The target is a DUF2384 domain-containing protein from unclassified Betaproteobacteria.

Target sequence: MSTVAVESALFYRRLTQLLAAHKPLRGDRDVAAFVRAGVRPEAIEHLARAGLGRRDLASVVPPRTLTHRHRRRERLSRDESDRAVRLARLVALAETVFGDRSAALAWLSTPKRRFDGATPLEAAASEAGARLVEDWLWQADEGYFA

Starting minibinder: MTNREIPLKAFKKHFAIAAAKYGISAEEVEKMTVKQIIEKAKEASPKLYERALFLNEFFLGGDLDE

The two are predicted to dock like this:
């Protein structure tokens, strides 16, 4: 199995676990379908256990809304699901690059000159910023996006 | 492993993957400092040099003191 295939499989396996997906996510087509169905609120607990802080999790879904989702057994909205997937992708990819979750979270939370002093998580507050962070992570992983 | 050790290990791991086709073994990379890695990369090729500089910024913030 090629290095690209192994690293891609590991990334999607981590993404599956972070999003509490009941079926394996094997590629971006599966991720798109997952978002359309709605991410379950349990994914927020998985992201919290991965080491994401309250501020980052609140940016996905406000705490009151999350409580409501749990109580009514509702999935996250499309926008909430997109934001959850955005953060989960960064964590999964950074963990793949560092081989260590704690180091990945530290990197995601450390200000970078590339982002004018913002952290990668802060840059990822926008769709465009998240894409820049992902591109940088993929470049580190052997230049798959470069 | 300390806060600095994990990023340094990742730096060396990713550099070694790129360096293999230039005849630089992973064992050699593990024994080198960051400065030595950058010097070795510069001697080997411009592409490997650019890769070493990129990885240093990414994993170590551009710090050469490891």
């Amino acid at each position: 199995m090629s290095t690209v295939a192994v690293e891609s499989a590991l990334f999607y396996r981590r993404l599956t676990q972070l999003l509490a997906a009941h079926k394996p996510l094997r590629g971006d087509r599966d991720v798109a379908a997952f978002v359309r169905a709605g991410v379950r609120p349990e994914a927020i607990e998985h992201l919290a256990r991965a080491g994401l802080g309250r501020r980052d999790l609140a940016s996905v879904v406000p705490p009151r809304t999350l409580t409501h989702r749990h109580r009514r057994r509702e999935r996250l909205s499309r926008d909430e699901s997109d934001r959850a997937v955005r953060l989960a992708r960064l964590v999964a990819l950074a963990e793949t690059v560092f081989g260590d979750r704690s180091a990945a979270l530290a990197w995601l939370s450390t200000p970078k000159r590339r982002f004018d002093g913002a952290t990668p998580l802060e840059a990822a507050a926008s769709e465009a910023g998240a894409r820049l962070v992902e591109d940088w992570l993929w470049q580190a992983d052997e230049g798959y996006f470069a | 492993m300390t806060n600095r050790e994990i990023p340094l290990k990742a730096f060396k791991k990713h550099f070694a993957i790129a360096a293999a086709k230039y005849g630089i073994s992973a064992e050699e990379v593990e024994k080198m400092t960051v400065k030595q890695i950058i010097e070795k990369a510069k001697e080997a090729s411009p592409k490997l040099y650019e890769r070493a500089l990129f990885l240093n910024e990414f994993f170590l913030g551009g710090d050469l003191d490891e």

All structures and binding effects described here come from prediction, and none has been measured.

## Round 1: H14M

H14M, in the binder's first helix, is predicted to be harmful. Histidine hydrogen-bonds to the target backbone at V97 and A140, while methionine only keeps the contact with D141. Losing those polar links probably explains the drop, and the starting design remains the current lead.

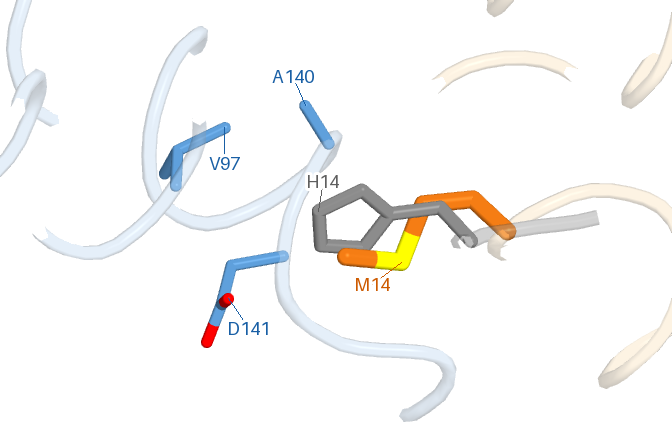
H14M near target V97, A140 and D141, with the old side chain gray, the new one orange and target residues blue. Dashes in these pictures mark polar contacts in a single prediction; the text goes by what most predictions agree on, which may be fewer bonds.

## Round 2: P7L and F58L

With P7L in helix 1 and F58L in helix 4, computed binding goes up, and both edits are carried forward. Proline only grazed target F98, whereas L7 lies against A106, W107 and T110. L58 gives up V97, L137 and A140 but stays among the target's aromatic F98, W107 and W136, and its backbone now bonds to K112 as well as W107.

The binder resettles, with its N3 and I6 reaching target A106, its K13 bonding to the F98 backbone, and H14 releasing its earlier bonds. Leucine plausibly suits both greasy patches, though this round cannot divide the credit.

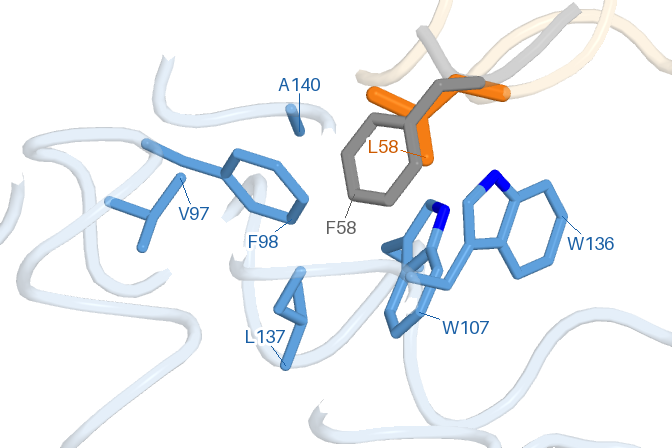
F58L among target V97, F98, W107, W136, L137 and A140.

## Round 3: E30N

E30N, in helix 2, is predicted to be harmless. Neither side chain makes lasting contact with the target, so the charge here seems unimportant. The current lead stands.

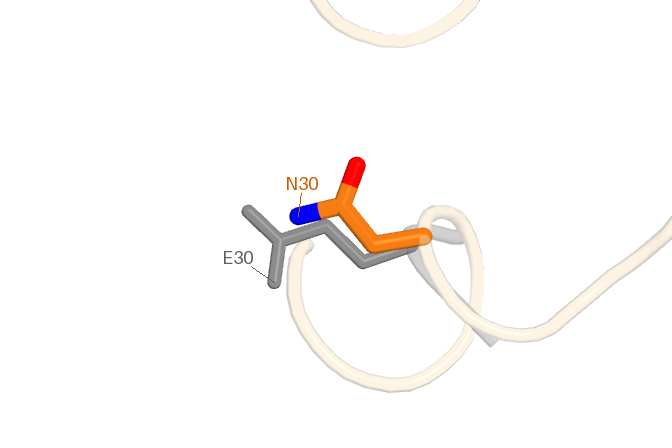
E30N, with no target residue near enough to draw.

## Round 4: N3K

Computed binding holds level with N3K, early in helix 1. Lysine keeps the contact with target A106 and adds hydrogen bonds to S109. Such bonds may do little more than replace bonds to water, and the edit is not kept.

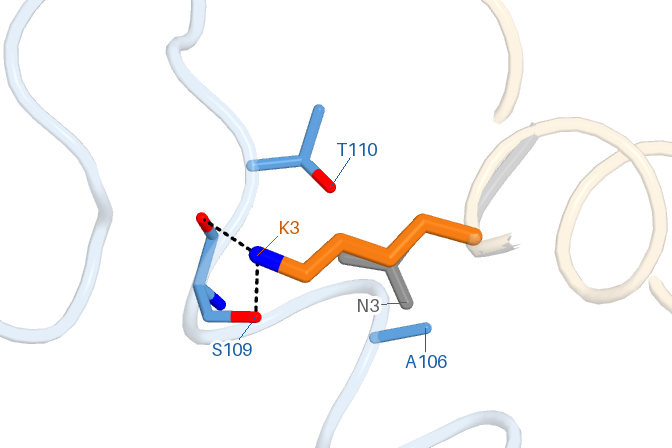
N3K beside target A106, S109 and T110.

## Round 5: F54T and L58M

F54T and L58M, both in helix 4, come out far behind in the prediction. F54 covered target W136, Q139 and A140, but little threonine only brushes Q139. M58 extends to L137 and A140 yet loses the backbone bond to K112, and binder H14 loses its bond to F98. Removing the ring is a plausible cause, though either edit could be responsible.

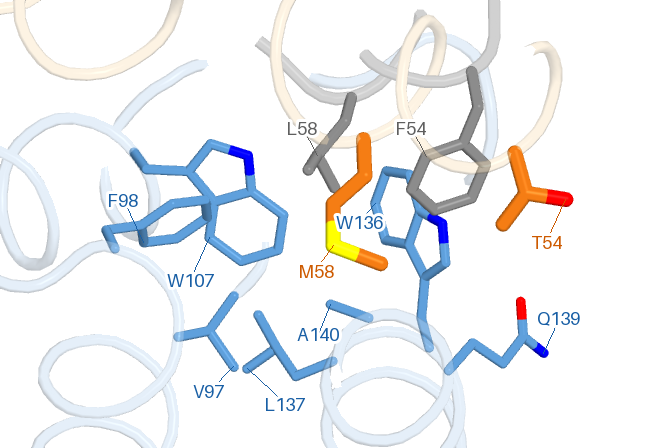
L58M and F54T with target F98, W107, W136, Q139, A140 and neighbors.

## Round 6: K47I

K47I, in helix 4, scores level with the current lead and is not adopted. Lysine's faint contact with target F145 disappears, as does the bond from binder K21 to the A146 backbone. Neither appears to contribute much.

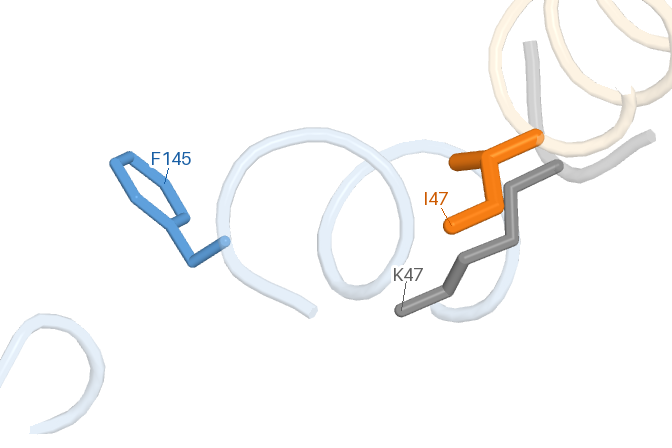
K47I near target F145.

## Round 7: K21R and L58V

Combining the loop edit K21R with L58V makes the design much less likely to bind, by the model. Arginine drops the bond to target A146. Valine touches W136 and A140, but no longer nestles against F98 and W107 or bonds to K112, and the binder moves, taking helix 1 off A106. Since the A146 bond was expendable in round 6, the short valine is the likelier cause.

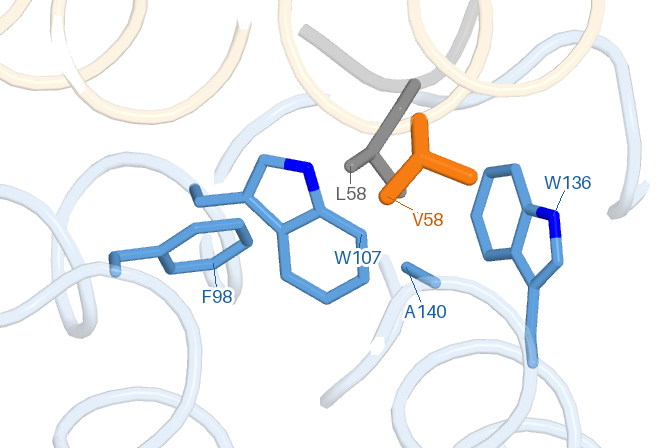
L58V with target F98, W107, W136 and A140.

## Round 8: K13S

K13S, in helix 1, scores below the current lead. Lysine donates a hydrogen bond to the backbone of target F98, while serine makes no lasting contact. That loss may matter, but so may serine's poor ability to support a helix.

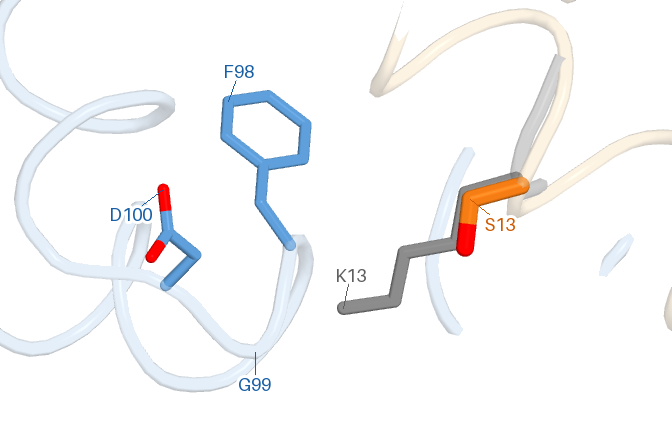
K13S near target F98, G99 and D100.

## Round 9: K47L

K47L leaves computed binding essentially unchanged and is set aside. Like isoleucine, leucine finds no hold on target F145, so a hydrophobic residue here seems to offer nothing.

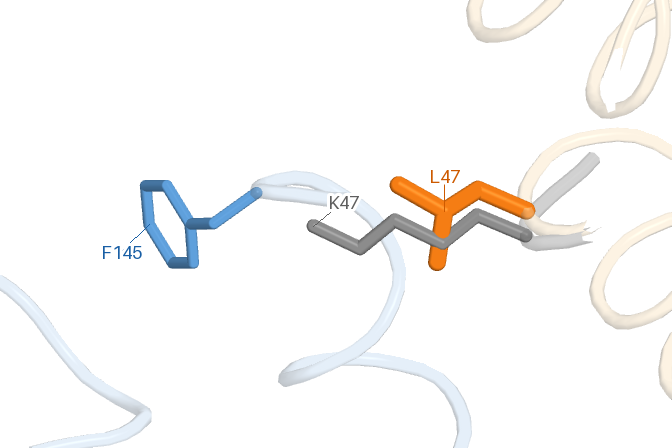
K47L near target F145.

## Round 10: L58F

L58F, which restores the original residue while keeping L7, is predicted to be harmful. The ring regains target L137 and A140, but the backbone bond to K112 goes, along with binder H14's bond to F98. This single edit shows that leucine is favored in this setting despite touching less of the target, perhaps because it lets the backbone seat better.

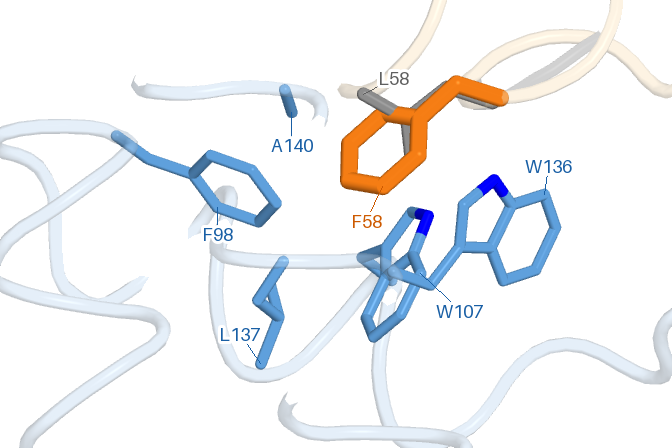
L58F among target F98, W107, W136, L137 and A140.

## Round 11: G61D

G61D, in the loop after helix 4, is predicted to be helpful and joins the current lead. Glycine hardly reached target R113. Aspartate rests against K112 and R113, forms a salt bridge with R113, and hydrogen-bonds to it through both side chain and backbone. Binder N3 also gains a bond to S109. A short acid appears to complement this positively charged target loop.

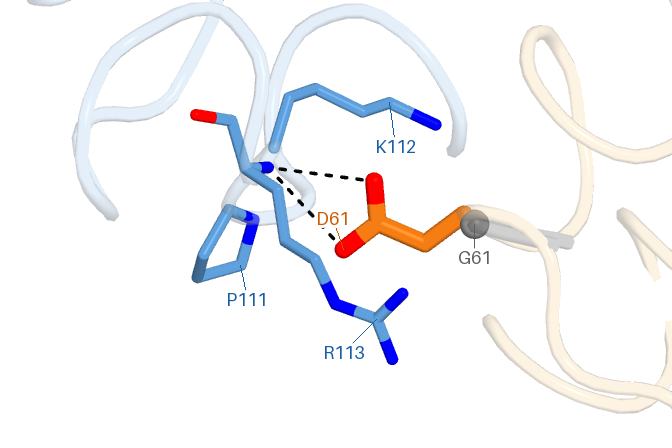
G61D beside target P111, K112 and R113.

## Round 12: K13V

K13V comes out even in the prediction and is not kept. Valine loses the bond to target F98 just as serine did, and binder N3's bond to S109 lapses too. Valine is no great helix former either, so neither earlier explanation covers both edits. The current lead has changed in between, but the contacts do not explain the difference.

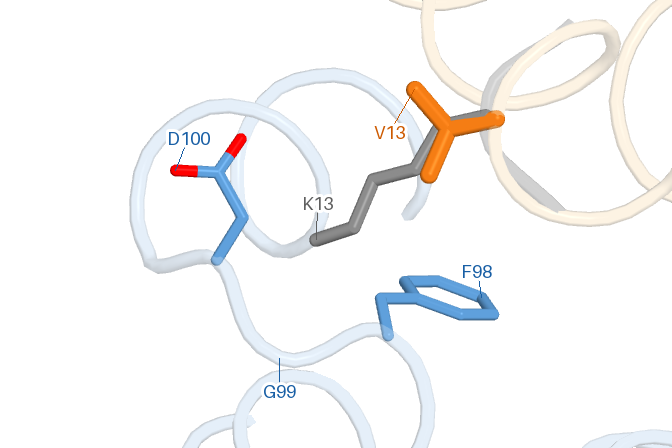
K13V near target F98, G99 and D100.

## Round 13: H14Y and F54Y

Computed binding goes down sharply with H14Y and F54Y. H14 lay against target F98 and bonded to its backbone, whereas Y14 reaches toward A5, V6, V97 and A140, bonding to the A5 and V97 backbones. Y54 bonds to the W136 backbone but leaves A140. Binder N3 and K13 also lose their bonds. The larger side chains may disturb the fit, though their effects cannot be separated.

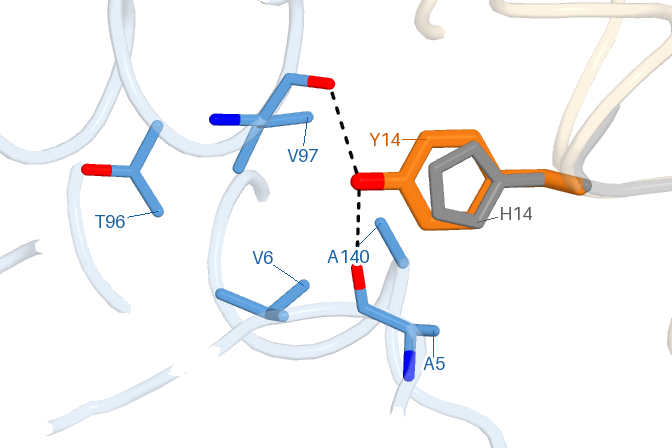
H14Y with target A5, V6, T96, V97 and A140, the old binder overlaid on the new pose.

## Round 14: Y22R and L58I

Y22R and L58I together score below the current lead. Loop position 22 stays clear of the target either way. Isoleucine keeps leucine's aromatic partners but loses the backbone bond to K112, while binder E57 loses its salt bridge to target R114, and N3 and K13 their bonds. Branching close to the backbone may fit poorly at 58, although Y22R could act indirectly.

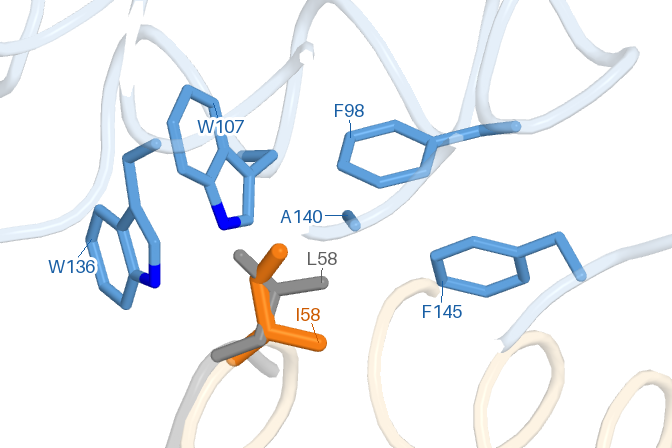
L58I with target F98, W107, W136, A140 and F145.

## Round 15: L7F

The prediction is indifferent to L7F, so leucine stays. The ring keeps target A106, W107 and T110 and adds F98. Binder A10, H14 and R51 gain contacts, but N3 and I6 come away from A106, so gains and losses may cancel.

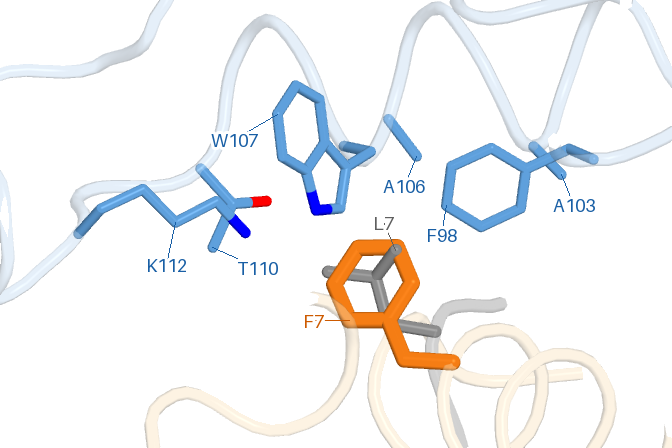
L7F with target F98, A103, A106, W107, T110 and K112.

## Round 16: D61E

D61E comes out behind in the prediction. Glutamate still touches target K112 and bonds to R113 through its own backbone, but the salt bridge and side-chain hydrogen bond are gone. The binder repositions, and L58 loses its bond to K112. With the charge unchanged, side-chain length is probably what counts.

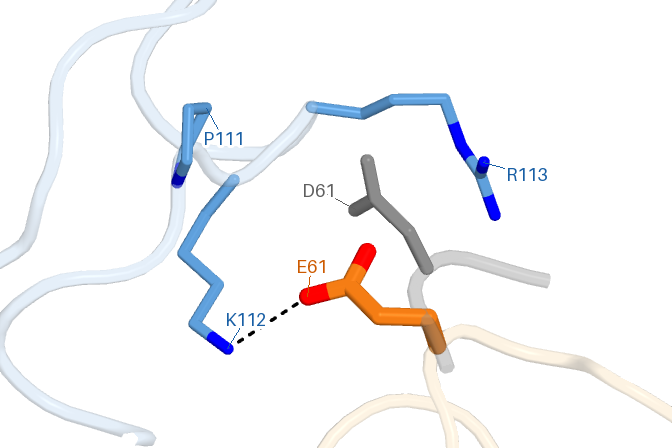
D61E beside target P111, K112 and R113.

## Round 17: R51Q

R51Q, in helix 4, is predicted to be harmless but brings no gain to keep. Arginine's bond to the target A140 backbone gives way to a glancing contact with Y144. Binder N3 and K13 lose their bonds and E57 leaves W136, suggesting that all these contacts are secondary.

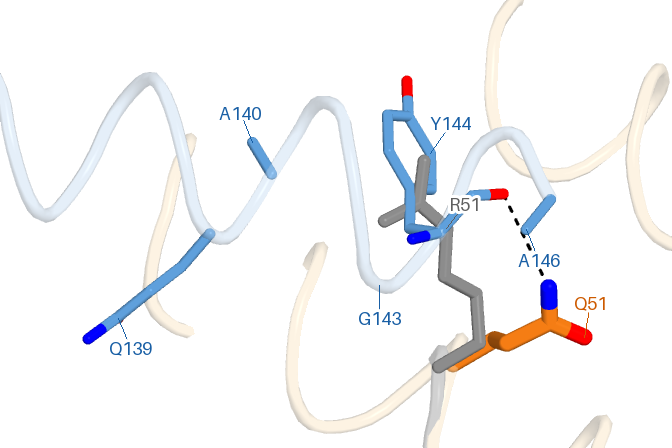
R51Q near target Q139, A140, G143, Y144 and A146.

## Round 18: N3L and A10L

With N3L and A10L in helix 1, the design is less likely to bind, by the model. L3 trades the bond to target S109 for contact with A103, and L10 reaches F98, which alanine did not. The binder changes its seating, so that I6 leaves A106 and L7 leaves both A106 and W107. The added bulk may pry the helix away, but neither edit is tested alone.

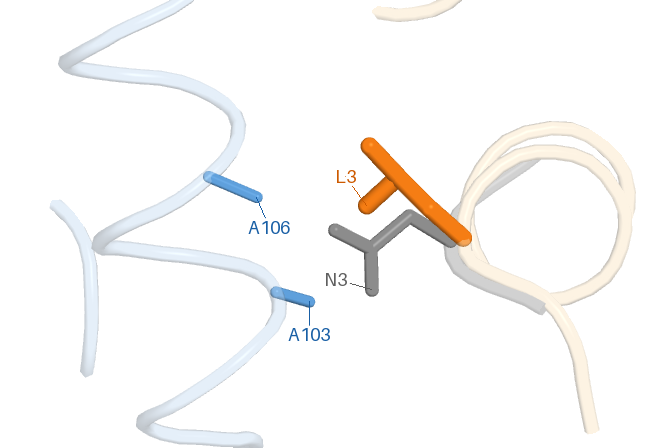
N3L beside target A103 and A106, the old binder overlaid on the new pose.

## What the target wants

The best design carries P7L, F58L and G61D. It scores far above the start, and its interface is predicted with confidence.

Final sequence: MTNREILLKAFKKHFAIAAAKYGISAEEVEKMTVKQIIEKAKEASPKLYERALFLNELFLDGDLDE

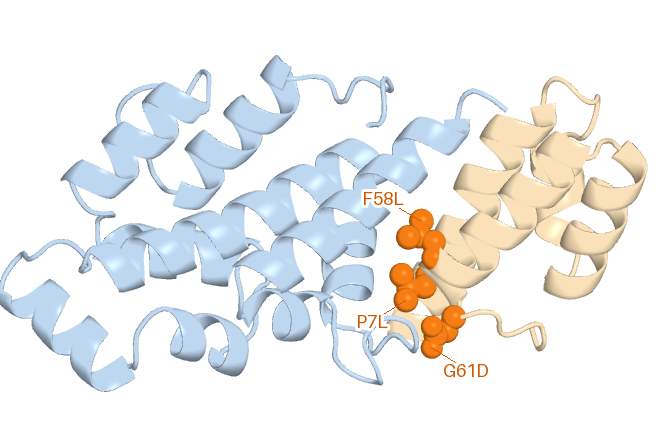
The final complex, with the target pale blue, the binder pale orange and side chains changed from the start as orange spheres.

The predictions favor hydrophobic coverage of target F98, W107 and W136, with an acid beside R113. Binder position 58 prefers leucine: every replacement loses the backbone bond to K112 and scores lower, although only phenylalanine is tested alone. F59 sits alongside, against F98 and W107, and I6 covers A103 and A106. Position 7 accepts leucine or phenylalanine, and position 61 calls for aspartate over glycine or glutamate. H14 and F54 are best retained, with the evidence for F54 coming only from paired edits.

Binder positions 30, 47 and 51 tolerate the edits tried, as does position 3 with lysine. The predictions argue against methionine at 14, serine at 13, paired tyrosines at 14 and 54, and paired leucines at 3 and 10. Extra contacts alone earn little here, especially when they displace the ones that seat the binder.